User: The target is a predicted bacterial regulator of Ras-like GTPase activity from the Roadblock/LC7/MglB family: MDFPFDFSKKQLESIEDVLNEELIELGVQSVVLIDLAGNVIVNLDNGRCQHDVYSLAALAAANFGAVSAMANIIGEEEFSLLFHKGESDSIHFSKIGTDLLLLTIFGKDVSLGFLRLKVNEANDRIRDLLL

The starting binder is a nanobody: EVQLVESGGRLVRTGGSLRLSCAASGDIFSIISMGWFRQAPGKEREVVAEIIISNGDTWHADFVKGRFTISRDNAKNTVYLQMNSLKPEDTAVYYCAADSDGPGGRAFYHWGQGTQVTVSS

Co-folded model of the target and the binder:
């Protein structure tokens, strides 16, 4: 499913509401919605962290592209888990449709499994907003 | 496919202890984490505890910290929830859940049928 990159103000506000409700309120540190070229569409945080979001988005898009290419080389359509665990903080990647990537940064106080459940819910709501 | 079978729910007195078990079978190699959720009548389902299969890391909700402990037995593909110092507000149906990995980082959650825990005064 291809999403238009020309988002209305109302669509952006609705996406921000979804991400706040499902992820920021869960205790996630940062949520970044990007396209596959690394352009930032939405950037939210919990007010306690400062990241270079533009560098992160560019690297995340490049990383996703590289990982997808590796999957194709070994005969997979894509890898099923896109997650990088740090000692303190981790980053989770989730694709929305064919054109969007949701980045979630979280610490040890957030359950990975529950995070992934809430990411599914957020992604479904965002897809509905963009149809 | 992943199948989850819970057991161990029953009636206990306030202050009592109980251990819940959940055995996983089927496509268990796809499981990233297993855990326990609970749902009291008229309330939303809430996460209680989780364990990451690959490294054994555990997480517990604040409302059960110090009282409940999740653990697992890798040889049997079974997770346990040890519940101590039970309170009437712990009364709920407890569901075992497994998070399987899916395309694009999408989770596929599998749920057991639930086991009733009732804590009496």
């Amino acid at each position: 499913m291809d999403f238009p990159f020309d988002f209305s103000k109302k669509q952006l506000e609705s996406i921000e509401d979804v991400l706040n409700e499902e992820l920021i309120e869960l205790g996630v540190q940062s949520v970044v919605l990007i396209d596959l070229a690394g352009n930032v569409i939405v950037n939210l945080d919990n007010g306690r962290c400062q990241h270079d979001v533009y560098s992160l988005a560019a690297l995340a898009a490049a990383n996703f592209g590289a990982v997808s290419a590796m999957a194709n080389i070994i005969g997979e359509e894509e890898f099923s888990l896109l997650f990088h665990k740090g000692e303190s903080d981790s980053i989770h990647f989730s694709k929305i449709g064919t054109d969007l990537l949701l980045l979630t940064i979280f610490g040890k106080d957030v359950s990975l499994g529950f995070l992934r459940l809430k990411v599914n819910e957020a992604n479904d709501r965002i897809r509905d907003l963009l149809l | 496919e992943v199948q989850l079978v819970e057991s161990g729910g029953r009636l206990v007195r306030t202050g009592g202890s109980l251990r819940l078990s959940c055995a996983a079978s089927g496509d268990i190699f796809s499981i990233i984490s297993m855990g326990w959720f609970r749902q009291a009548p008229g309330k939303e389902r809430e996460v209680v505890a989780e364990i990451i299969i690959s490294n054994g890391d555990t997480w517990h909700a604040d409302f059960v910290k110090g009282r409940f402990t999740i653990s697992r037995d890798n040889a049997k593909n079974t997770v346990y929830l040890q519940m101590n110092s039970l309170k009437p507000e712990d009364t709920a149906v407890y569901y075992c859940a497994a998070d399987s990995d899916g395309p694009g980082g999408r989770a596929f959650y599998h749920w057991g049928q639930g086991t009733q825990v009732t804590v009496s005064s």

Where does it sit?

Advisor: All structures here are predictions, and every outcome is a computed judgment of the interface, with nothing measured. Numbering runs sequentially along each chain, without an antibody scheme.

The nanobody covers the target's helix from Leu112 to Asp124 and the neighbouring loops. Its framework residues Phe37 and Val47 lie against target Phe114, CDR2 meets the area around target Ser111, and CDR1 touches target Leu81. CDR3 spans the helix and the target loop at Glu78 to Leu81.

User: What does I52R do in CDR2?

Advisor: Predicted affinity is about unchanged. Binder Ile52 rests against target Leu112, and arginine keeps that contact while also reaching Phe83. Its long hydrocarbon stem can probably stand in for isoleucine here. The starting design remains the parent, on which the next substitution is made.

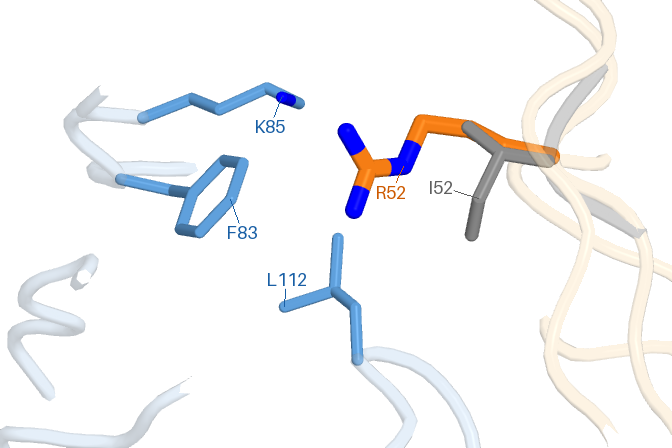
I52R beside target Phe83, Lys85 and Leu112, with the old side chain gray, the new one orange and target residues blue. Only one of the repeated predictions is pictured each time, with dashes for its possible hydrogen bonds; the text counts only contacts that most of the models share.

User: And Y109T in CDR3?

Advisor: This design ranks lower. Binder Tyr109 lies against target Gly113 and Leu117 and hydrogen-bonds to the Gly113 backbone, whereas threonine makes no lasting contact. The pose shifts, and the losses include the salt bridge from binder Asp57 to target Lys85. Threonine seems too short to reach the helix, and tyrosine stays.

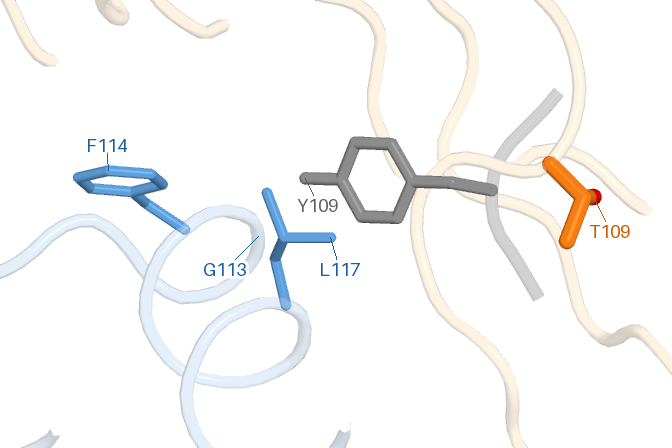
Y109T with target Gly113, Phe114 and Leu117.

User: What about G104T, also in CDR3?

Advisor: It ranks level with the parent and is not kept. The backbone of binder Gly104 hydrogen-bonds to target Glu78 and to the Lys95 backbone. Threonine preserves the Lys95 bond and trades the other for one to the target's Phe79 backbone, which may roughly compensate.

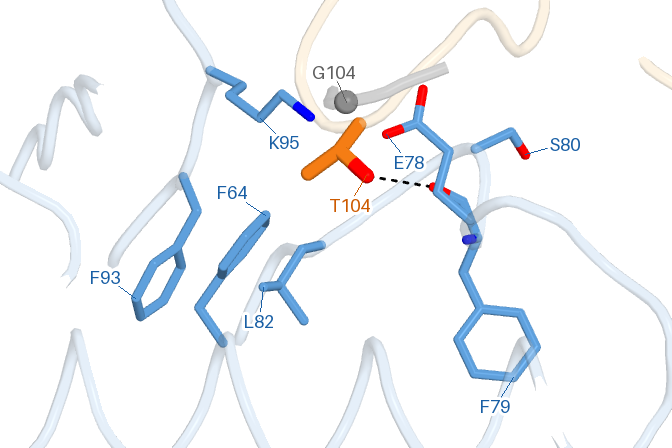
G104T near target Glu78, Phe79 and Lys95.

User: How do D101N and G105N fare together in that loop?

Advisor: Predicted affinity is higher, and both enter the parent. Binder Asp101 has a salt bridge to target Arg116 and contacts with Ser80 and Leu81, while Asn101 has just a hydrogen bond to Arg116.

Binder Gly105 bonds through its backbone to target Ser80 and Arg116. Asn105 keeps the Arg116 bond, nestles against Leu81 and Leu82, and hydrogen-bonds to His92 and the backbones of Leu82 and Phe93. An amide both donates and accepts hydrogen bonds, which suits exposed backbone, but this design cannot separate the two substitutions.

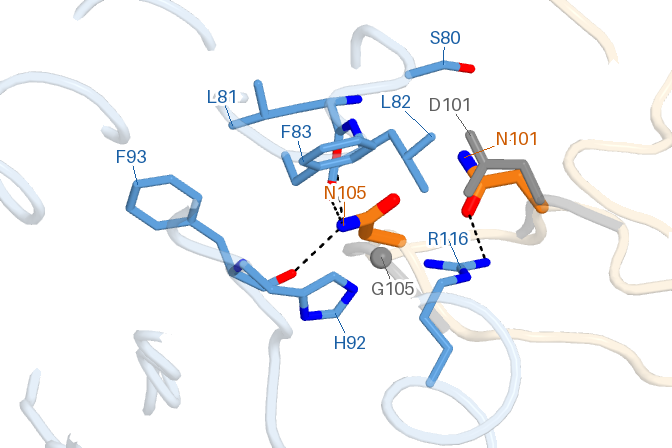
D101N and G105N among target Leu81, Leu82, His92, Phe93 and Arg116.

User: What happens with W59Q in CDR2?

Advisor: The design ranks far lower, so tryptophan stays. Binder Trp59 covers target Asp109, Val110 and Ser111 and bonds to the Asp109 backbone. Glutamine makes additional backbone hydrogen bonds but no longer packs against Asp109, and binder Tyr109 loses its packing with target Gly113. The broad ring probably offers something that flexible polar contacts cannot replace.

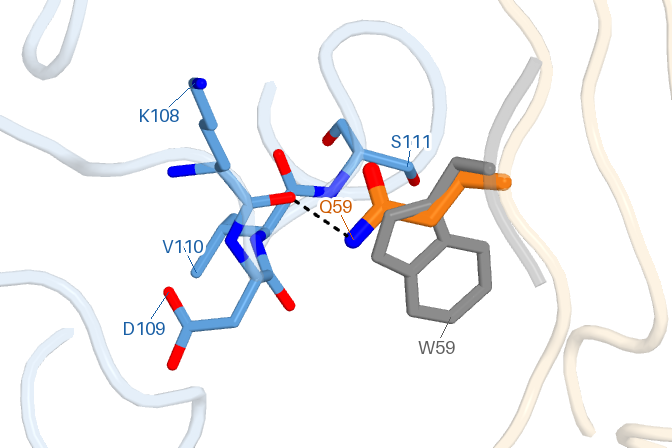
W59Q along target Lys108, Asp109, Val110 and Ser111.

User: And S33I in CDR1?

Advisor: It ranks higher and becomes the parent. Binder Ser33 only grazes target Gly113, while isoleucine sits against both Leu112 and Gly113. Filling this space with a nonpolar side chain seems to outweigh the packing lost by binder Ile52 on target Leu112 and by binder Asp99 on target Arg116.

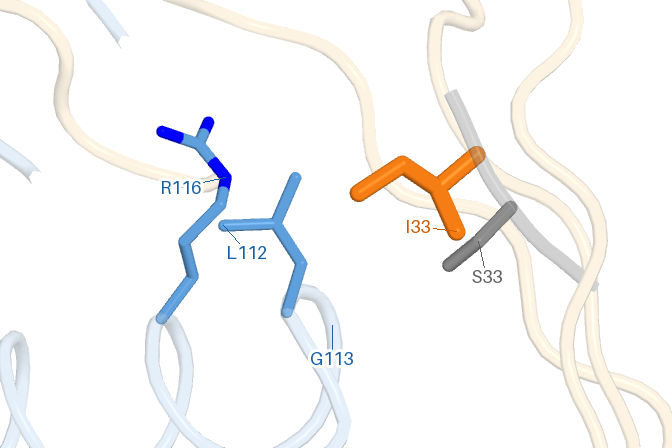
S33I with target Leu112, Gly113 and Arg116.

User: What about W59M combined with G104Q?

Advisor: Predicted affinity is lower, and neither is carried forward. Binder Met59 still touches target Asp109 and Ser111, but lacks tryptophan's contact with Val110 and its bond, in this parent, to the Lys108 backbone. Binder Gln104 adds packing against target Glu78 but loses the backbone bond to Lys95. Either substitution, or both, could be responsible.

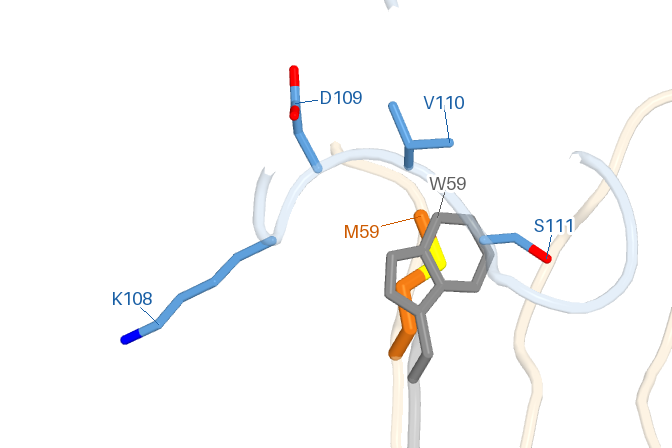
W59M beside the target loop from Lys108 to Ser111.

User: How does Y109W compare?

Advisor: It ranks below the parent, which keeps Tyr109. Tryptophan still covers target Gly113 and Leu117, but the hydrogen bond to the Gly113 backbone disappears, and binder Trp111 loses contact with target Leu117. Taken with the threonine design, this suggests that the position favors a ring tipped with a hydroxyl.

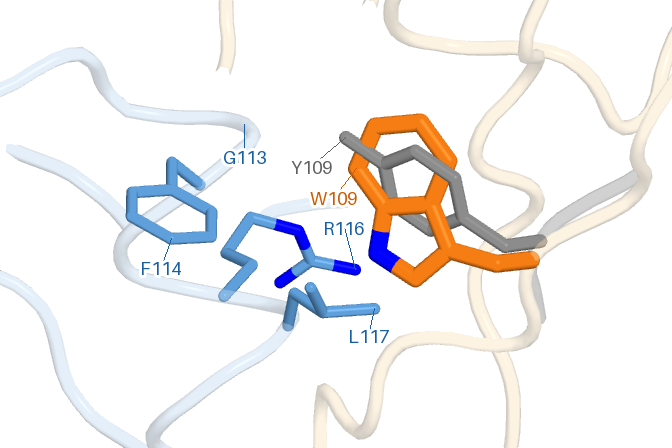
Y109W near target Gly113, Phe114, Arg116 and Leu117.

User: What does I52R do with Ile33 in place?

Advisor: The ranking hardly moves, and the parent stands. Binder Ile52 now only brushes target Leu112, and arginine merely skims Leu81, Phe83 and Leu112. With neither side chain much engaged, there is presumably little to gain or lose.

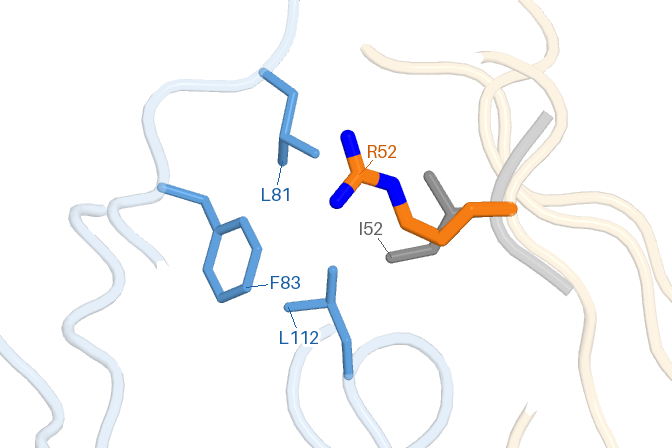
I52R with target Leu81, Phe83 and Leu112.

User: And I32A in CDR1?

Advisor: This gives higher predicted affinity and is carried forward. Alanine touches target Leu81 just as isoleucine does, so the differences lie nearby. Binder Ile33 now reaches target Leu81, and binder Ile52 settles against target Phe83 and Leu112. The smaller residue may let its neighbours fit more closely, although binder Asn101 and Asn105 give up some contacts, including the bond to target His92.

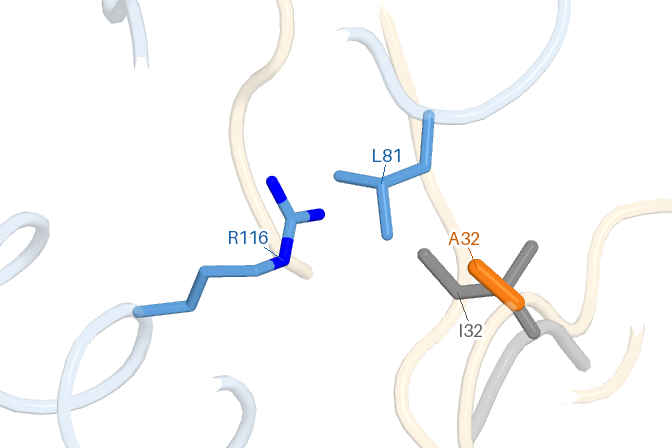
I32A beside target Leu81 and Arg116.

User: What does I52R do in this parent?

Advisor: Now it ranks far lower, and isoleucine stays. Binder Ile52 bridges target Phe83 and Leu112, whereas arginine holds only Phe83. Binder Asn101 also loses a bond to the target's Phe79 backbone. A long, charged side chain may be harder to accommodate once this nonpolar patch fits closely, so a substitution that is neutral in one parent can be costly in another.

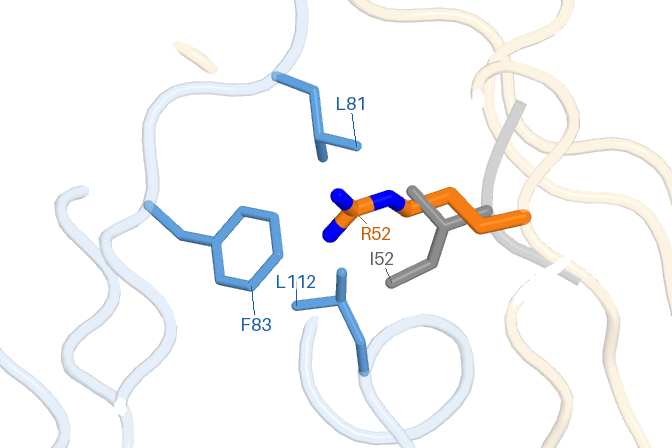
I52R near target Leu81, Phe83 and Leu112.

User: What about G104R in CDR3?

Advisor: Predicted affinity is much lower, so glycine remains. Binder Arg104 has no stable contact with the target, losing the bonds to both Glu78 and Lys95. Binder Ala32 and Ile33 also lose target Leu81, and binder Ile52 loses target Phe83. Of the replacements at 104, only the tolerated threonine keeps the Lys95 bond, which suggests that this backbone pairing matters.

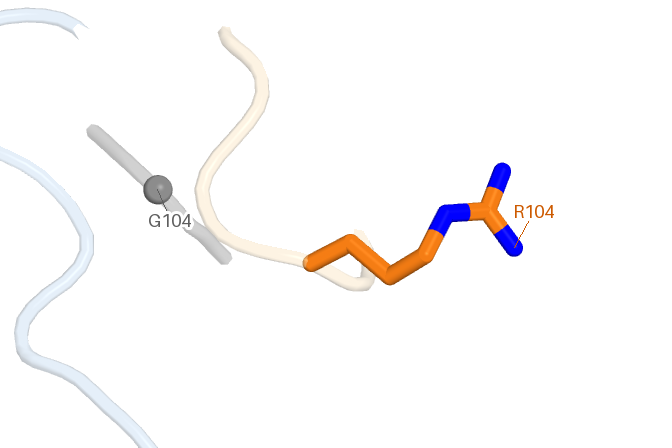
G104R with the old binder laid onto the new pose and no target residue close enough to draw.

User: And E50V in CDR2?

Advisor: It ranks far below the parent and is dropped. Binder Glu50 hydrogen-bonds to target Ser111 and the backbones of Leu112 and Gly113. These lie at the start of a helix, where free backbone NH groups suit a carboxylate. Valine's side chain cannot make such bonds, a plausible cause, but the design cannot be placed reliably on the target, so its contacts are unknown.

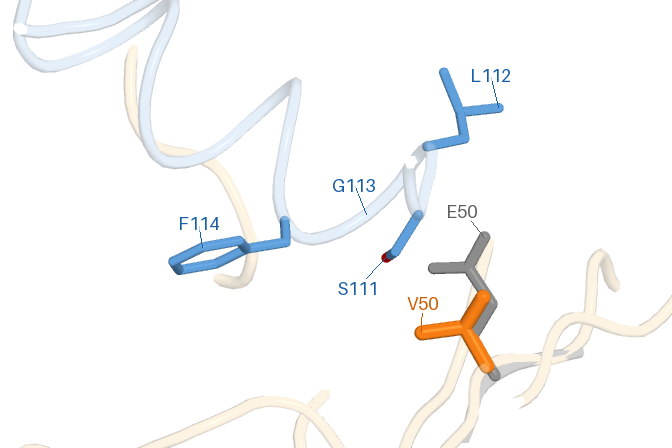
E50V laid onto the parent's pose, with target Ser111, Leu112, Gly113 and Phe114.

User: What if N105G restores the original glycine?

Advisor: Predicted affinity is far lower, and Asn105 is retained. Glycine keeps the backbone bond to target Arg116 but loses the packing against Leu82 and the bonds to the Leu82 and Phe93 backbones. The same Leu81 and Phe83 contacts vanish as with G104R. This isolates a contribution from Asn105 in this parent, while the effect of D101N alone remains unknown.

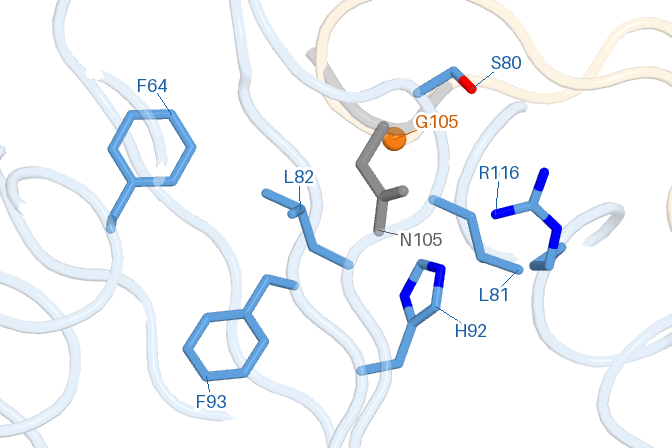
N105G among target Leu81, Leu82, His92, Phe93 and Arg116.

User: How about R106K next door?

Advisor: That design ranks much lower, so arginine stays. Binder Arg106 lies against target Asn120 and forms a salt bridge with Asp124. Lysine keeps the bridge but loses Asn120 and sits near the like-charged target Arg127. Packing at target Leu81 and Phe83 is again reduced. Arginine's flat guanidinium group may position the loop in a way that charge alone cannot.

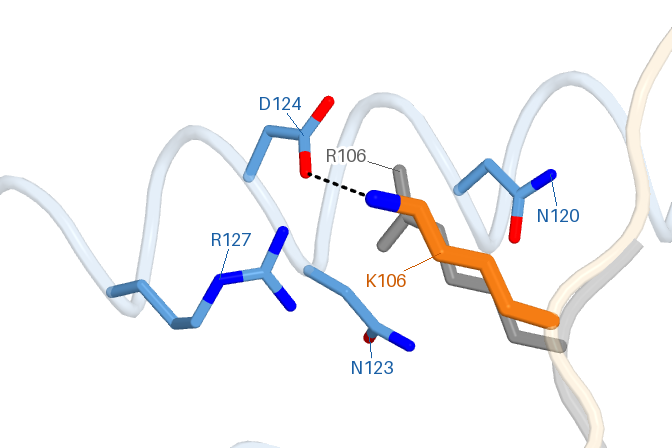
R106K with target Asn120, Asn123, Asp124 and Arg127.

User: And I52V?

Advisor: Predicted affinity is lower, and the parent is unchanged. One carbon smaller than isoleucine, valine loses target Phe83 and scarcely reaches Leu112. The penalty is milder than arginine's in this parent, perhaps because valine leaves a gap without adding bulk or charge.

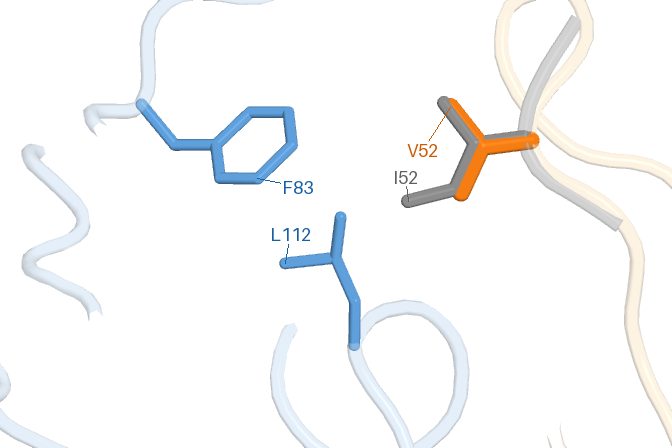
I52V beside target Phe83 and Leu112.

User: Which design comes out best overall?

Advisor: The one carrying I32A, S33I, D101N and G105N, which ranks far higher than the start and has a confidently predicted interface: EVQLVESGGRLVRTGGSLRLSCAASGDIFSIAIMGWFRQAPGKEREVVAEIIISNGDTWHADFVKGRFTISRDNAKNTVYLQMNSLKPEDTAVYYCAADSNGPGNRAFYHWGQGTQVTVSS

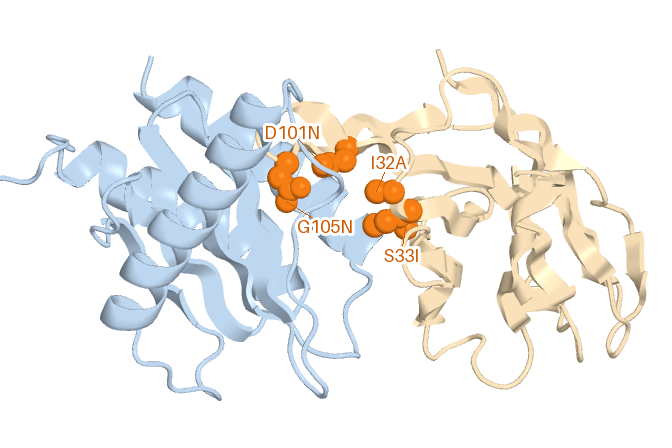
The final complex, with the target pale blue, the binder pale orange and the side chains changed by I32A, S33I, D101N and G105N as orange spheres.

User: So what does this target want from a binder?

Advisor: The predictions favor polar groups that meet the target's backbone: binder Glu50 at the start of the helix, Asn105 at target Leu82 and Phe93, and Tyr109 at target Gly113. They also favor fitted nonpolar contacts, with a small Ala32 beside Ile33 and Ile52 over target Leu81, Phe83 and Leu112, and a broad Trp59 on the loop before the helix. Binder Arg106 suits target Asn120 and Asp124, and glycine or threonine at 104 preserves the pairing with target Lys95.

Binder Phe37, Val47 and Trp111 cover target Phe114 and Leu117, and binder Asp57 and Asp99 pair with target Lys85 and Arg116, though no substitution tests them.

The predictions argue against valine at 50, glutamine at 59, arginine at 104, glycine at 105 and threonine at 109, and against arginine at 52 once its neighbours fit closely. Even the conservative R106K, Y109W and I52V lower predicted affinity, so exact shape appears to matter alongside chemical class.